A binder at this site has to cover hydrophobic side chains on a helix and a neighbouring strand while also satisfying the hydroxyls, amides and backbone groups that lie among them. The target is a copper chaperone from Streptococcus, possibly a single domain of it, and the binder is a 118-residue nanobody. All structures here are computed, and every verdict on binding comes from a prediction of the interface, not from a measurement.

Target sequence: MGKLSPKPRTNIKKLTWEDLDQTLKCIFESTADDTPSATIEYSLYEMSKDEIITEASKQGYKVSETAPGYLTFE

Starting nanobody: EVQLVESGGGVVQPGGSLRLSCAASGFTSSFYLDAWYRQAAGIERELIASITSLGTIRYVDSVKGRFTISRDNSENTMYLQMNSLRAEDTGLYYCARKDLSRGTPDYWGQGTLVTVSS

Computed backbone of the complex, before any changes:
Amino acid sequence: MGKLSPKPRTNIKKLTWEDLDQTLKCIFESTADDTPSATIEYSLYEMSKDEIITEASKQGYKVSETAPGYLTFE
Amino acid sequence: EVQLVESGGGVVQPGGSLRLSCAASGFTSSFYLDAWYRQAAGIERELIASITSLGTIRYVDSVKGRFTISRDNSENTMYLQMNSLRAEDTGLYYCARKDLSRGTPDYWGQGTLVTVSS
């Protein structure tokens, strides 16, 4: 008799460019304050850190790595 | 029935810390914005921090470096860690959720009182 089934594979779906665009728009289209900023953990995204920085800079964001693993958009 | 319930408020001395919780139940949306607001006497509610369901975080300048917002998705709970508390942080703290995938109204909790006094 079998003892255990194989361990199920865990497929963690990473976030996409569309997800990043939506979440940035949510923050930056707010009317709340004087200097909006948004911070993400870039390992959650399928795009690399460098891809994210390059594209965001082209689109007018100021992007910096404010802590290891995190990018802040301004 | 959807519900947001704040807890963790109390009385603390200046320089102290508190951790607020906002437990969400009954919600079905996968894309939303959770936020903490505070209201001091005689003042309109003000946003202090927000986090999207995708983990994107925003702070207002007055709390940067002192407050930390986070989420525990397994418990459907948002937290606000408040450090280096000051008298001007005294107020009623509310959590709120906006469902970003539909044009639904914002949802609000009942508020939890934070008093910073010596």
């Amino acid at each position: 008799m079998g003892k255990l089934s194989p361990k199920p594979r865990t497929n963690i779906k990473k976030l996409t460019w569309e997800d990043l665009d939506q979440t940035l728009k949510c923050i930056f289209e707010s009317t709340a304050d004087d200097t909006p900023s948004a911070t993400i953990e870039y390992s959650l995204y399928e795009m690399s850190k460098d891809e994210i920085i390059t594209e965001a800079s082209k689109q007018g964001y100021k992007v910096s790595e404010t802590a290891p693993g995190y990018l802040t958009f301004e | 029935e959807v519900q947001l319930v704040e807890s963790g408020g109390g009385v603390v001395q200046p320089g102290g810390s508190l951790r607020l919780s906002c437990a969400a139940s009954g919600f079905t949306s996968s894309f939303y914005l959770d936020a903490w607001y505070r209201q001091a006497a005689g003042i309109e509610r003000e946003l202090i921090a927000s986090i999207t369901s995708l983990g994107t975080i925003r702070y207002v300048d007055s709390v940067k470096g002192r407050f930390t917002i986070s989420r525990d998705n397994s418990e459907n709970t948002m937290y606000l860690q408040m450090n280096s508390l000051r008298a001007e942080d005294t107020g009623l703290y509310y959590c709120a959720r906006k469902d970003l995938s539909r044009g639904t109204p914002d949802y609000w909790g009942q508020g939890t009182l934070v008093t910073v006094s010596s």

Numbering is sequential along each chain and follows no antibody scheme. In the starting model, the nanobody's CDR2 (T52, L54, T56, I57 and R58) spans the target's helix and strand, while F31 and L33 of CDR1 and L100 of CDR3 meet the helix. Each round makes an edit to the reference, the best nanobody so far, and is judged against it.

## Round 1: T56->S

T56 in CDR2 hydrogen-bonds to target T23 and nestles against T23, A38 and I40. Serine is predicted to be strongly deleterious, and the complex can no longer be modelled reliably. Serine keeps the hydroxyl, so the likely loss is the threonine methyl, which may both fill space and orient the hydrogen bond.

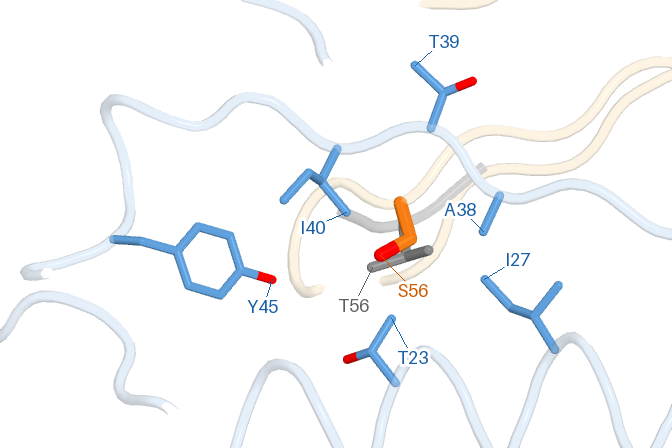
T56->S, with the old side chain in gray, the new one in orange and target residues, including T23, A38 and I40, in blue. In every panel, a dashed line is a polar contact in that particular model; the discussion ignores those that don't recur across predictions.

## Round 2: R58->W

R58 in CDR2 lies against target I27. With tryptophan, predicted affinity is much lower. The variant has no dependable placement on the target, perhaps because a broad, rigid ring cannot fit where the flexible arginine does.

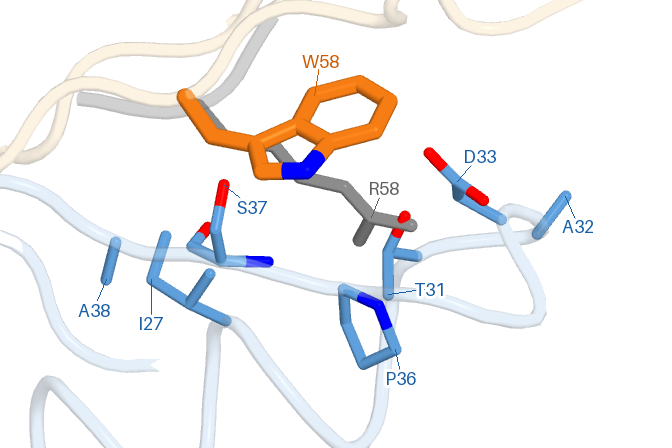
R58->W among target residues including I27, P36 and S37.

## Round 3: F31->Q

The ring of F31 in CDR1 rests on target Q22. Exchanging it for glutamine is expected to hurt badly. The binding geometry becomes uncertain, and a plausible reading is that a flexible amide cannot supply the flat nonpolar face of the ring.

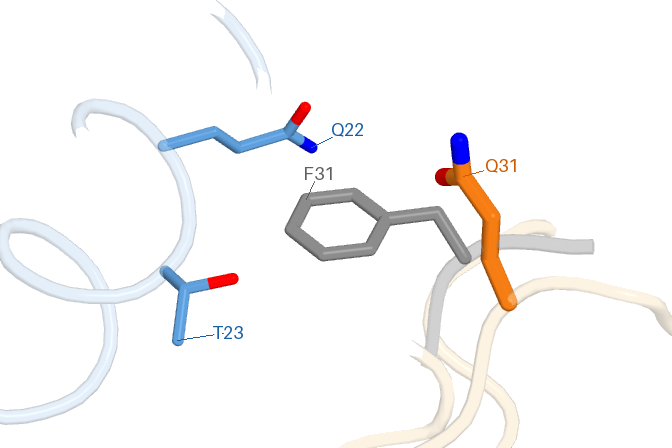
F31->Q beside target Q22 and T23.

## Round 4: L100->R

L100 in CDR3 touches C26 on the target helix. Arginine is predicted to impair binding severely, leaving no trustworthy model of its contacts. Cysteine is a fairly nonpolar neighbour, and a long, charged side chain probably suits it poorly.

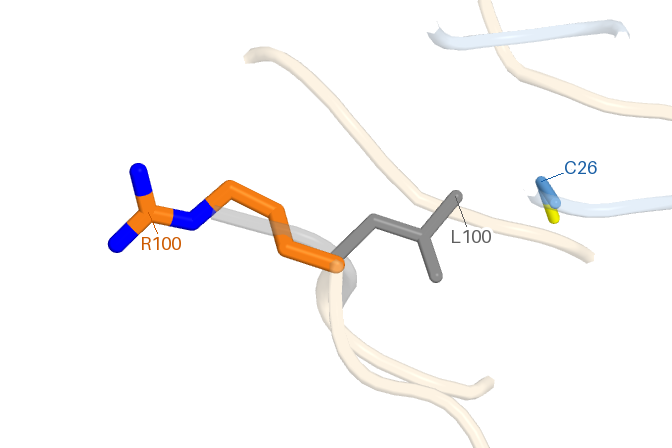
L100->R overlaid on the reference pose, with target C26.

## Round 5: F31->L

Leucine replaces the nanobody's F31, the ring that covers target Q22. Predicted affinity is lower, and the variant cannot be placed with confidence. Since leucine is also nonpolar, hydrophobicity alone seems insufficient at this position.

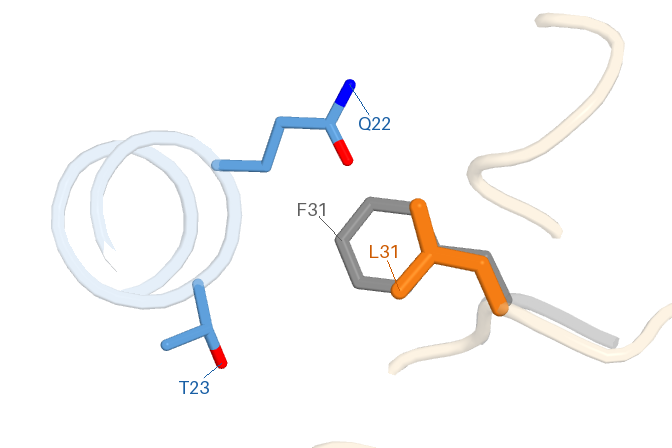
F31->L with target Q22 and T23.

## Round 6: Y59->R

Y59 in CDR2 has no consistent contact with the target. The edit to arginine is predicted to be highly deleterious, and no reliable complex emerges. The contacts do not explain this result, though an indirect effect on the shape of CDR2 is possible.

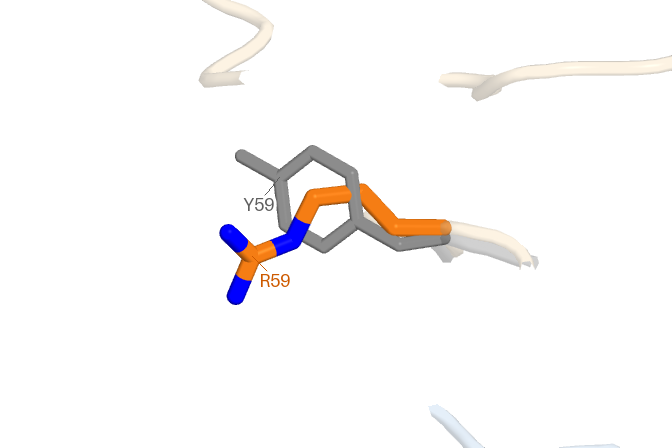
Y59->R overlaid on the reference pose, with no target residue near enough to draw.

## Round 7: F31->Y

This edit adds a hydroxyl to the nanobody ring that lies on target Q22. It is predicted to impair binding greatly. Without a dependable model the cause is uncertain, but the site may not accommodate extra length or polarity at the ring's tip.

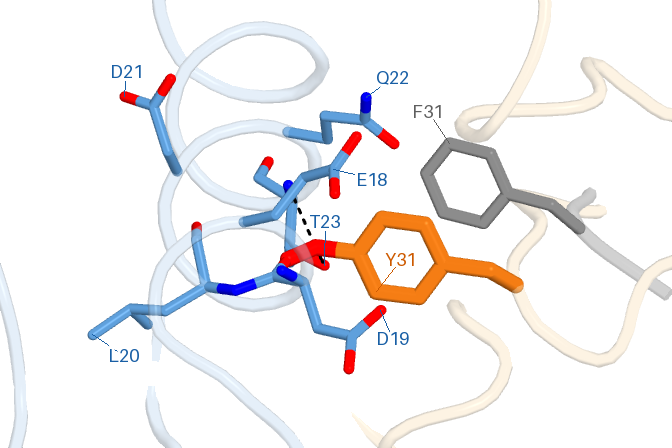
F31->Y alongside the target stretch from E18 to T23.

## Round 8: L100->I

The nanobody's L100, next to target C26, becomes its isomer isoleucine. The edit is predicted to be beneficial and is carried into a new reference.

I100 still touches C26. Elsewhere, nanobody V60 now meets target D34, and nanobody D61 forms a backbone hydrogen bond with the same residue. Branching closer to the backbone may shift how the whole nanobody sits, since the local contact alone does not account for the gain.

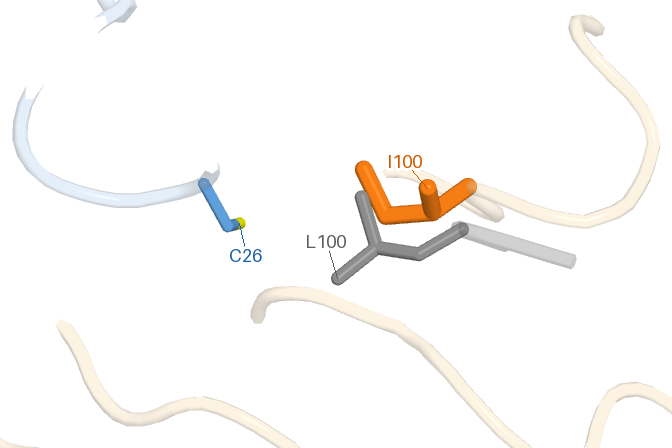
L100->I next to target C26.

## Round 9: L54->T

In the reference, L54 of CDR2 sits against target L15, D19 and T23. Predicted affinity is far lower with threonine, and the bound arrangement is poorly defined. A shorter, more polar side chain probably cannot cover L15 and the adjoining helix surface as leucine does.

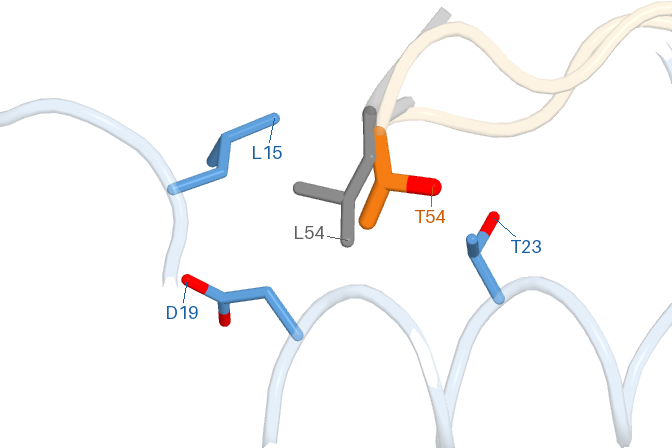
L54->T overlaid on the reference pose, with target L15, D19 and T23.

## Round 10: T56->I

Nanobody T56 offers a hydrogen bond to target T23 while touching A38 and I40. Isoleucine is expected to hurt severely and yields no reliable binding mode. It keeps the branching but puts a larger, nonpolar group in place of the hydroxyl. Taken with the serine result, this suggests that the position needs both the hydroxyl and the compact shape of threonine.

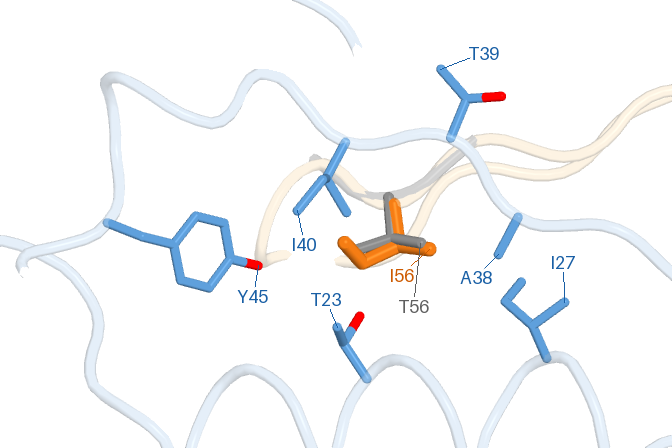
T56->I overlaid on the reference pose, near target T23, I27, A38 and I40.

## Round 11: L54->G

Glycine removes the side chain through which nanobody L54 reaches target L15, D19 and T23. This is predicted to be strongly deleterious, and the nanobody's position becomes uncertain. As with threonine, lost hydrophobic cover is the likely cause, perhaps compounded by a more flexible loop.

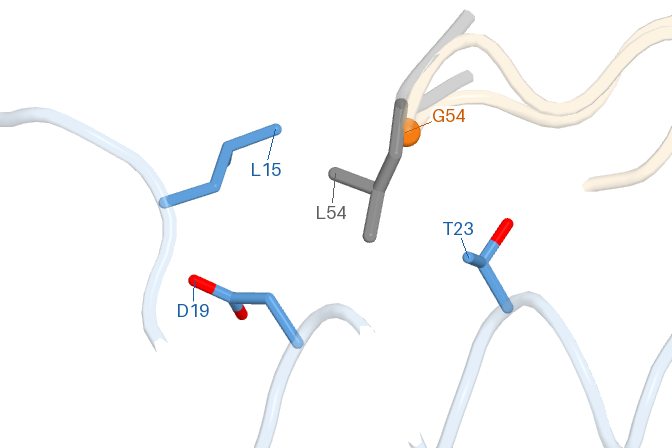
L54->G overlaid on the reference pose, facing target L15, D19 and T23.

## Round 12: F31->V

Valine takes the place of nanobody F31, which leans on target Q22. Predicted affinity is much lower. The model is too uncertain to assign new contacts, but valine is probably too short to cover the same stretch of helix.

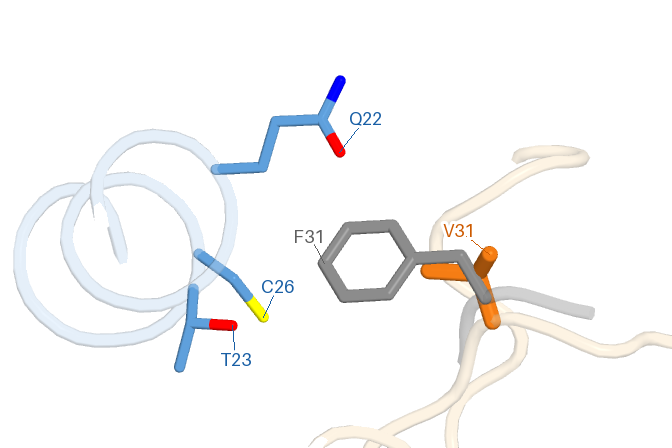
F31->V near target Q22, T23 and C26.

## Round 13: F31->L

Leucine again replaces the nanobody ring at target Q22, this time with I100 present. The edit is predicted to impair binding sharply. L31 only grazes Q22, which supports the idea that a smaller aliphatic group cannot reproduce the ring's contact surface.

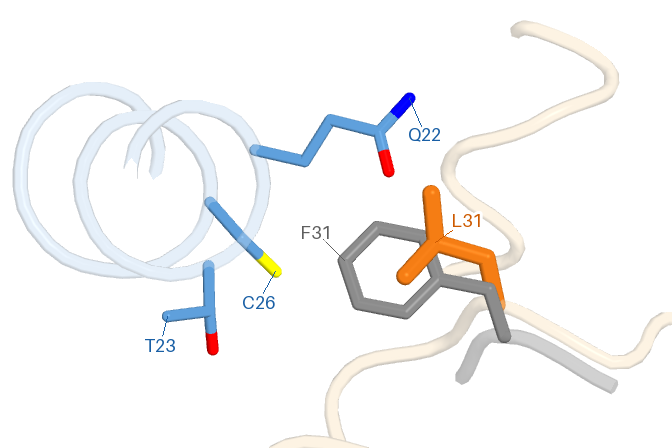
F31->L with target Q22, T23 and C26.

## Round 14: I57->N

I57 in CDR2 pairs with target T39 through a hydrogen bond between their backbones. Asparagine is expected to hurt greatly, and the complex is no longer well defined. Although that bond does not involve the side chain, asparagine favors an extended strand less than isoleucine does and is much more polar. Either property could unsettle the pairing.

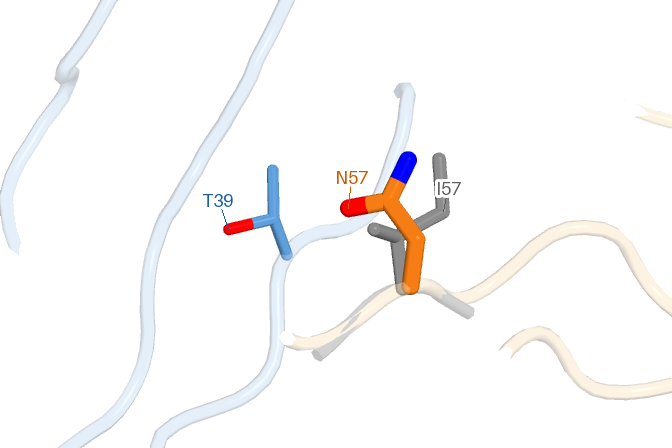
I57->N overlaid on the reference pose, with target T39.

## Round 15: I57->M

Methionine replaces nanobody I57, whose link to the target is the backbone bond with T39. The edit is predicted to improve binding, so the reference now carries M57 and I100.

M57 keeps the backbone bond and also lies against target T39 and Y70. Its longer, flexible, nonpolar side chain probably reaches strand surface that isoleucine misses. Meanwhile, the contacts of nanobody V60 and D61 with target D34 disappear, as does a close approach between the negative charges of D61 and D34. Relief of that repulsion may contribute.

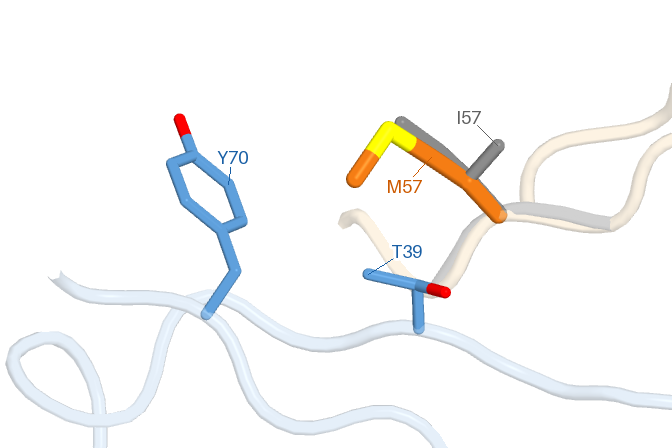
I57->M beside target T39 and Y70.

## Round 16: T52->I

T52 in CDR2 hydrogen-bonds to target T23 and touches C26 and I27. Isoleucine is predicted to be highly deleterious, with no dependable bound structure. The edit removes a hydrogen-bond partner for T23 and adds bulk against the helix, and either change could be responsible.

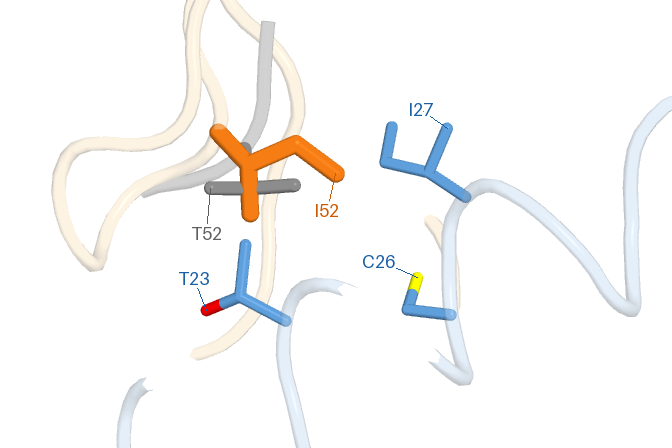
T52->I facing target T23, C26 and I27.

## Round 17: F31->L

In the reference with M57 and I100, nanobody F31 extends across target Q22, T23 and C26. Predicted affinity is far lower with leucine. L31 retains the contact with Q22 but loses those with T23 and C26, suggesting that the breadth of the phenyl ring is what matters.

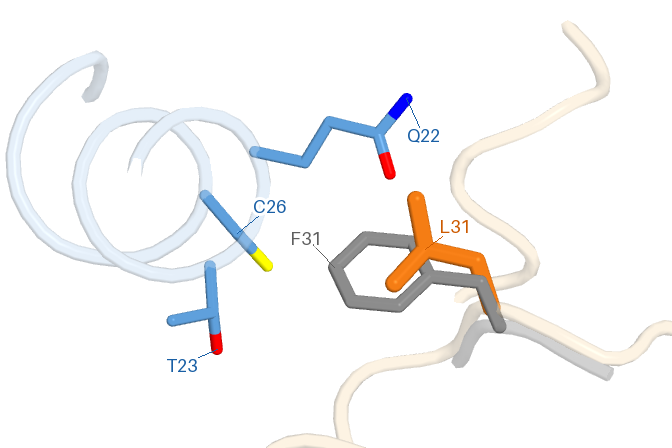
F31->L shown with Q22, T23 and C26 of the target.

## Round 18: R58->N

Nanobody R58 now touches target I27 and P36 and hydrogen-bonds to S30. Asparagine is expected to help, and it joins M57 and I100 in the reference.

N58 stays against I27, gives up P36 and S30, and hydrogen-bonds to the backbone of target S37. A short amide may make its polar contact at less cost in flexibility and desolvation than arginine does. A preference for a compact side chain would also fit the tryptophan result.

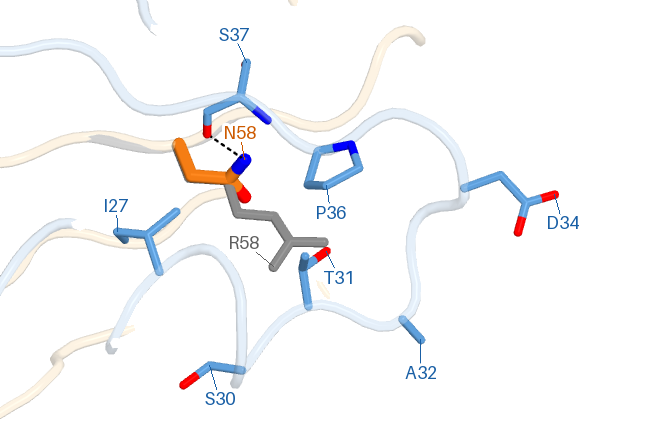
R58->N among target residues including I27, S30, P36 and S37.

## Round 19: Y59->L

Nanobody Y59 makes only glancing contact with target S37. Leucine is predicted to be neutral, and the reference keeps tyrosine. L59 just brushes target D33, while nanobody K64 gains a hydrogen bond to target S37 with no evident net benefit. The ring seems dispensable here, so the earlier arginine result may reflect charge or length, although it arose in a different reference.

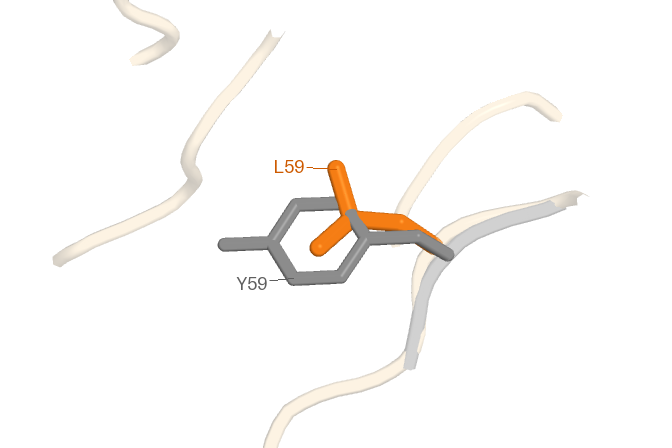
Y59->L, with no target residue close enough to be shown.

## The resulting design

The best design combines I57->M/R58->N/L100->I. Its predicted affinity is much higher than that of the starting nanobody, and its interface is modelled with confidence.

Final nanobody: EVQLVESGGGVVQPGGSLRLSCAASGFTSSFYLDAWYRQAAGIERELIASITSLGTMNYVDSVKGRFTISRDNSENTMYLQMNSLRAEDTGLYYCARKDISRGTPDYWGQGTLVTVSS

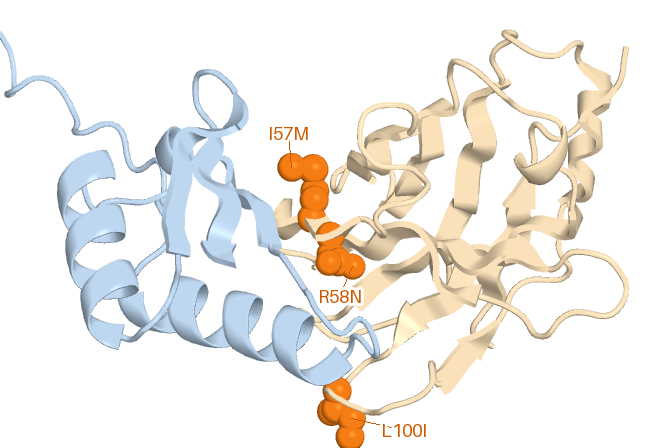
The whole final complex, with the target in pale blue, the nanobody in pale orange and the side chains of I57->M/R58->N/L100->I as orange spheres.

## What this target wants

The predictions favor an interface carried mainly by CDR2. Against the target helix, they favor threonines at nanobody positions 52 and 56, each hydrogen-bonding to target T23 while fitting among nonpolar neighbours, and a leucine at 54 to cover target L15 and D19. Along the strand, position 57 does best with methionine, which preserves the backbone pairing with target T39 and reaches Y70. Position 58 does best with a compact amide that bonds to the backbone of target S37.

In CDR1, the predictions favor phenylalanine at 31, spread over target Q22, T23 and C26. Nanobody L33 also touches C26 but is untested. Isoleucine is preferred at 100, though it is not among the final model's contacts and may act indirectly. Framework D61 ends up near the like charge of target D33, a possible liability that no round examines.

The edits to avoid, by these predictions, are those that shrink or hydroxylate the ring at 31, shorten 54, trade either threonine for isoleucine, or strip the methyl from 56. Asparagine at 57, a bulky ring at 58 and arginine at 59 or 100 are also disfavored.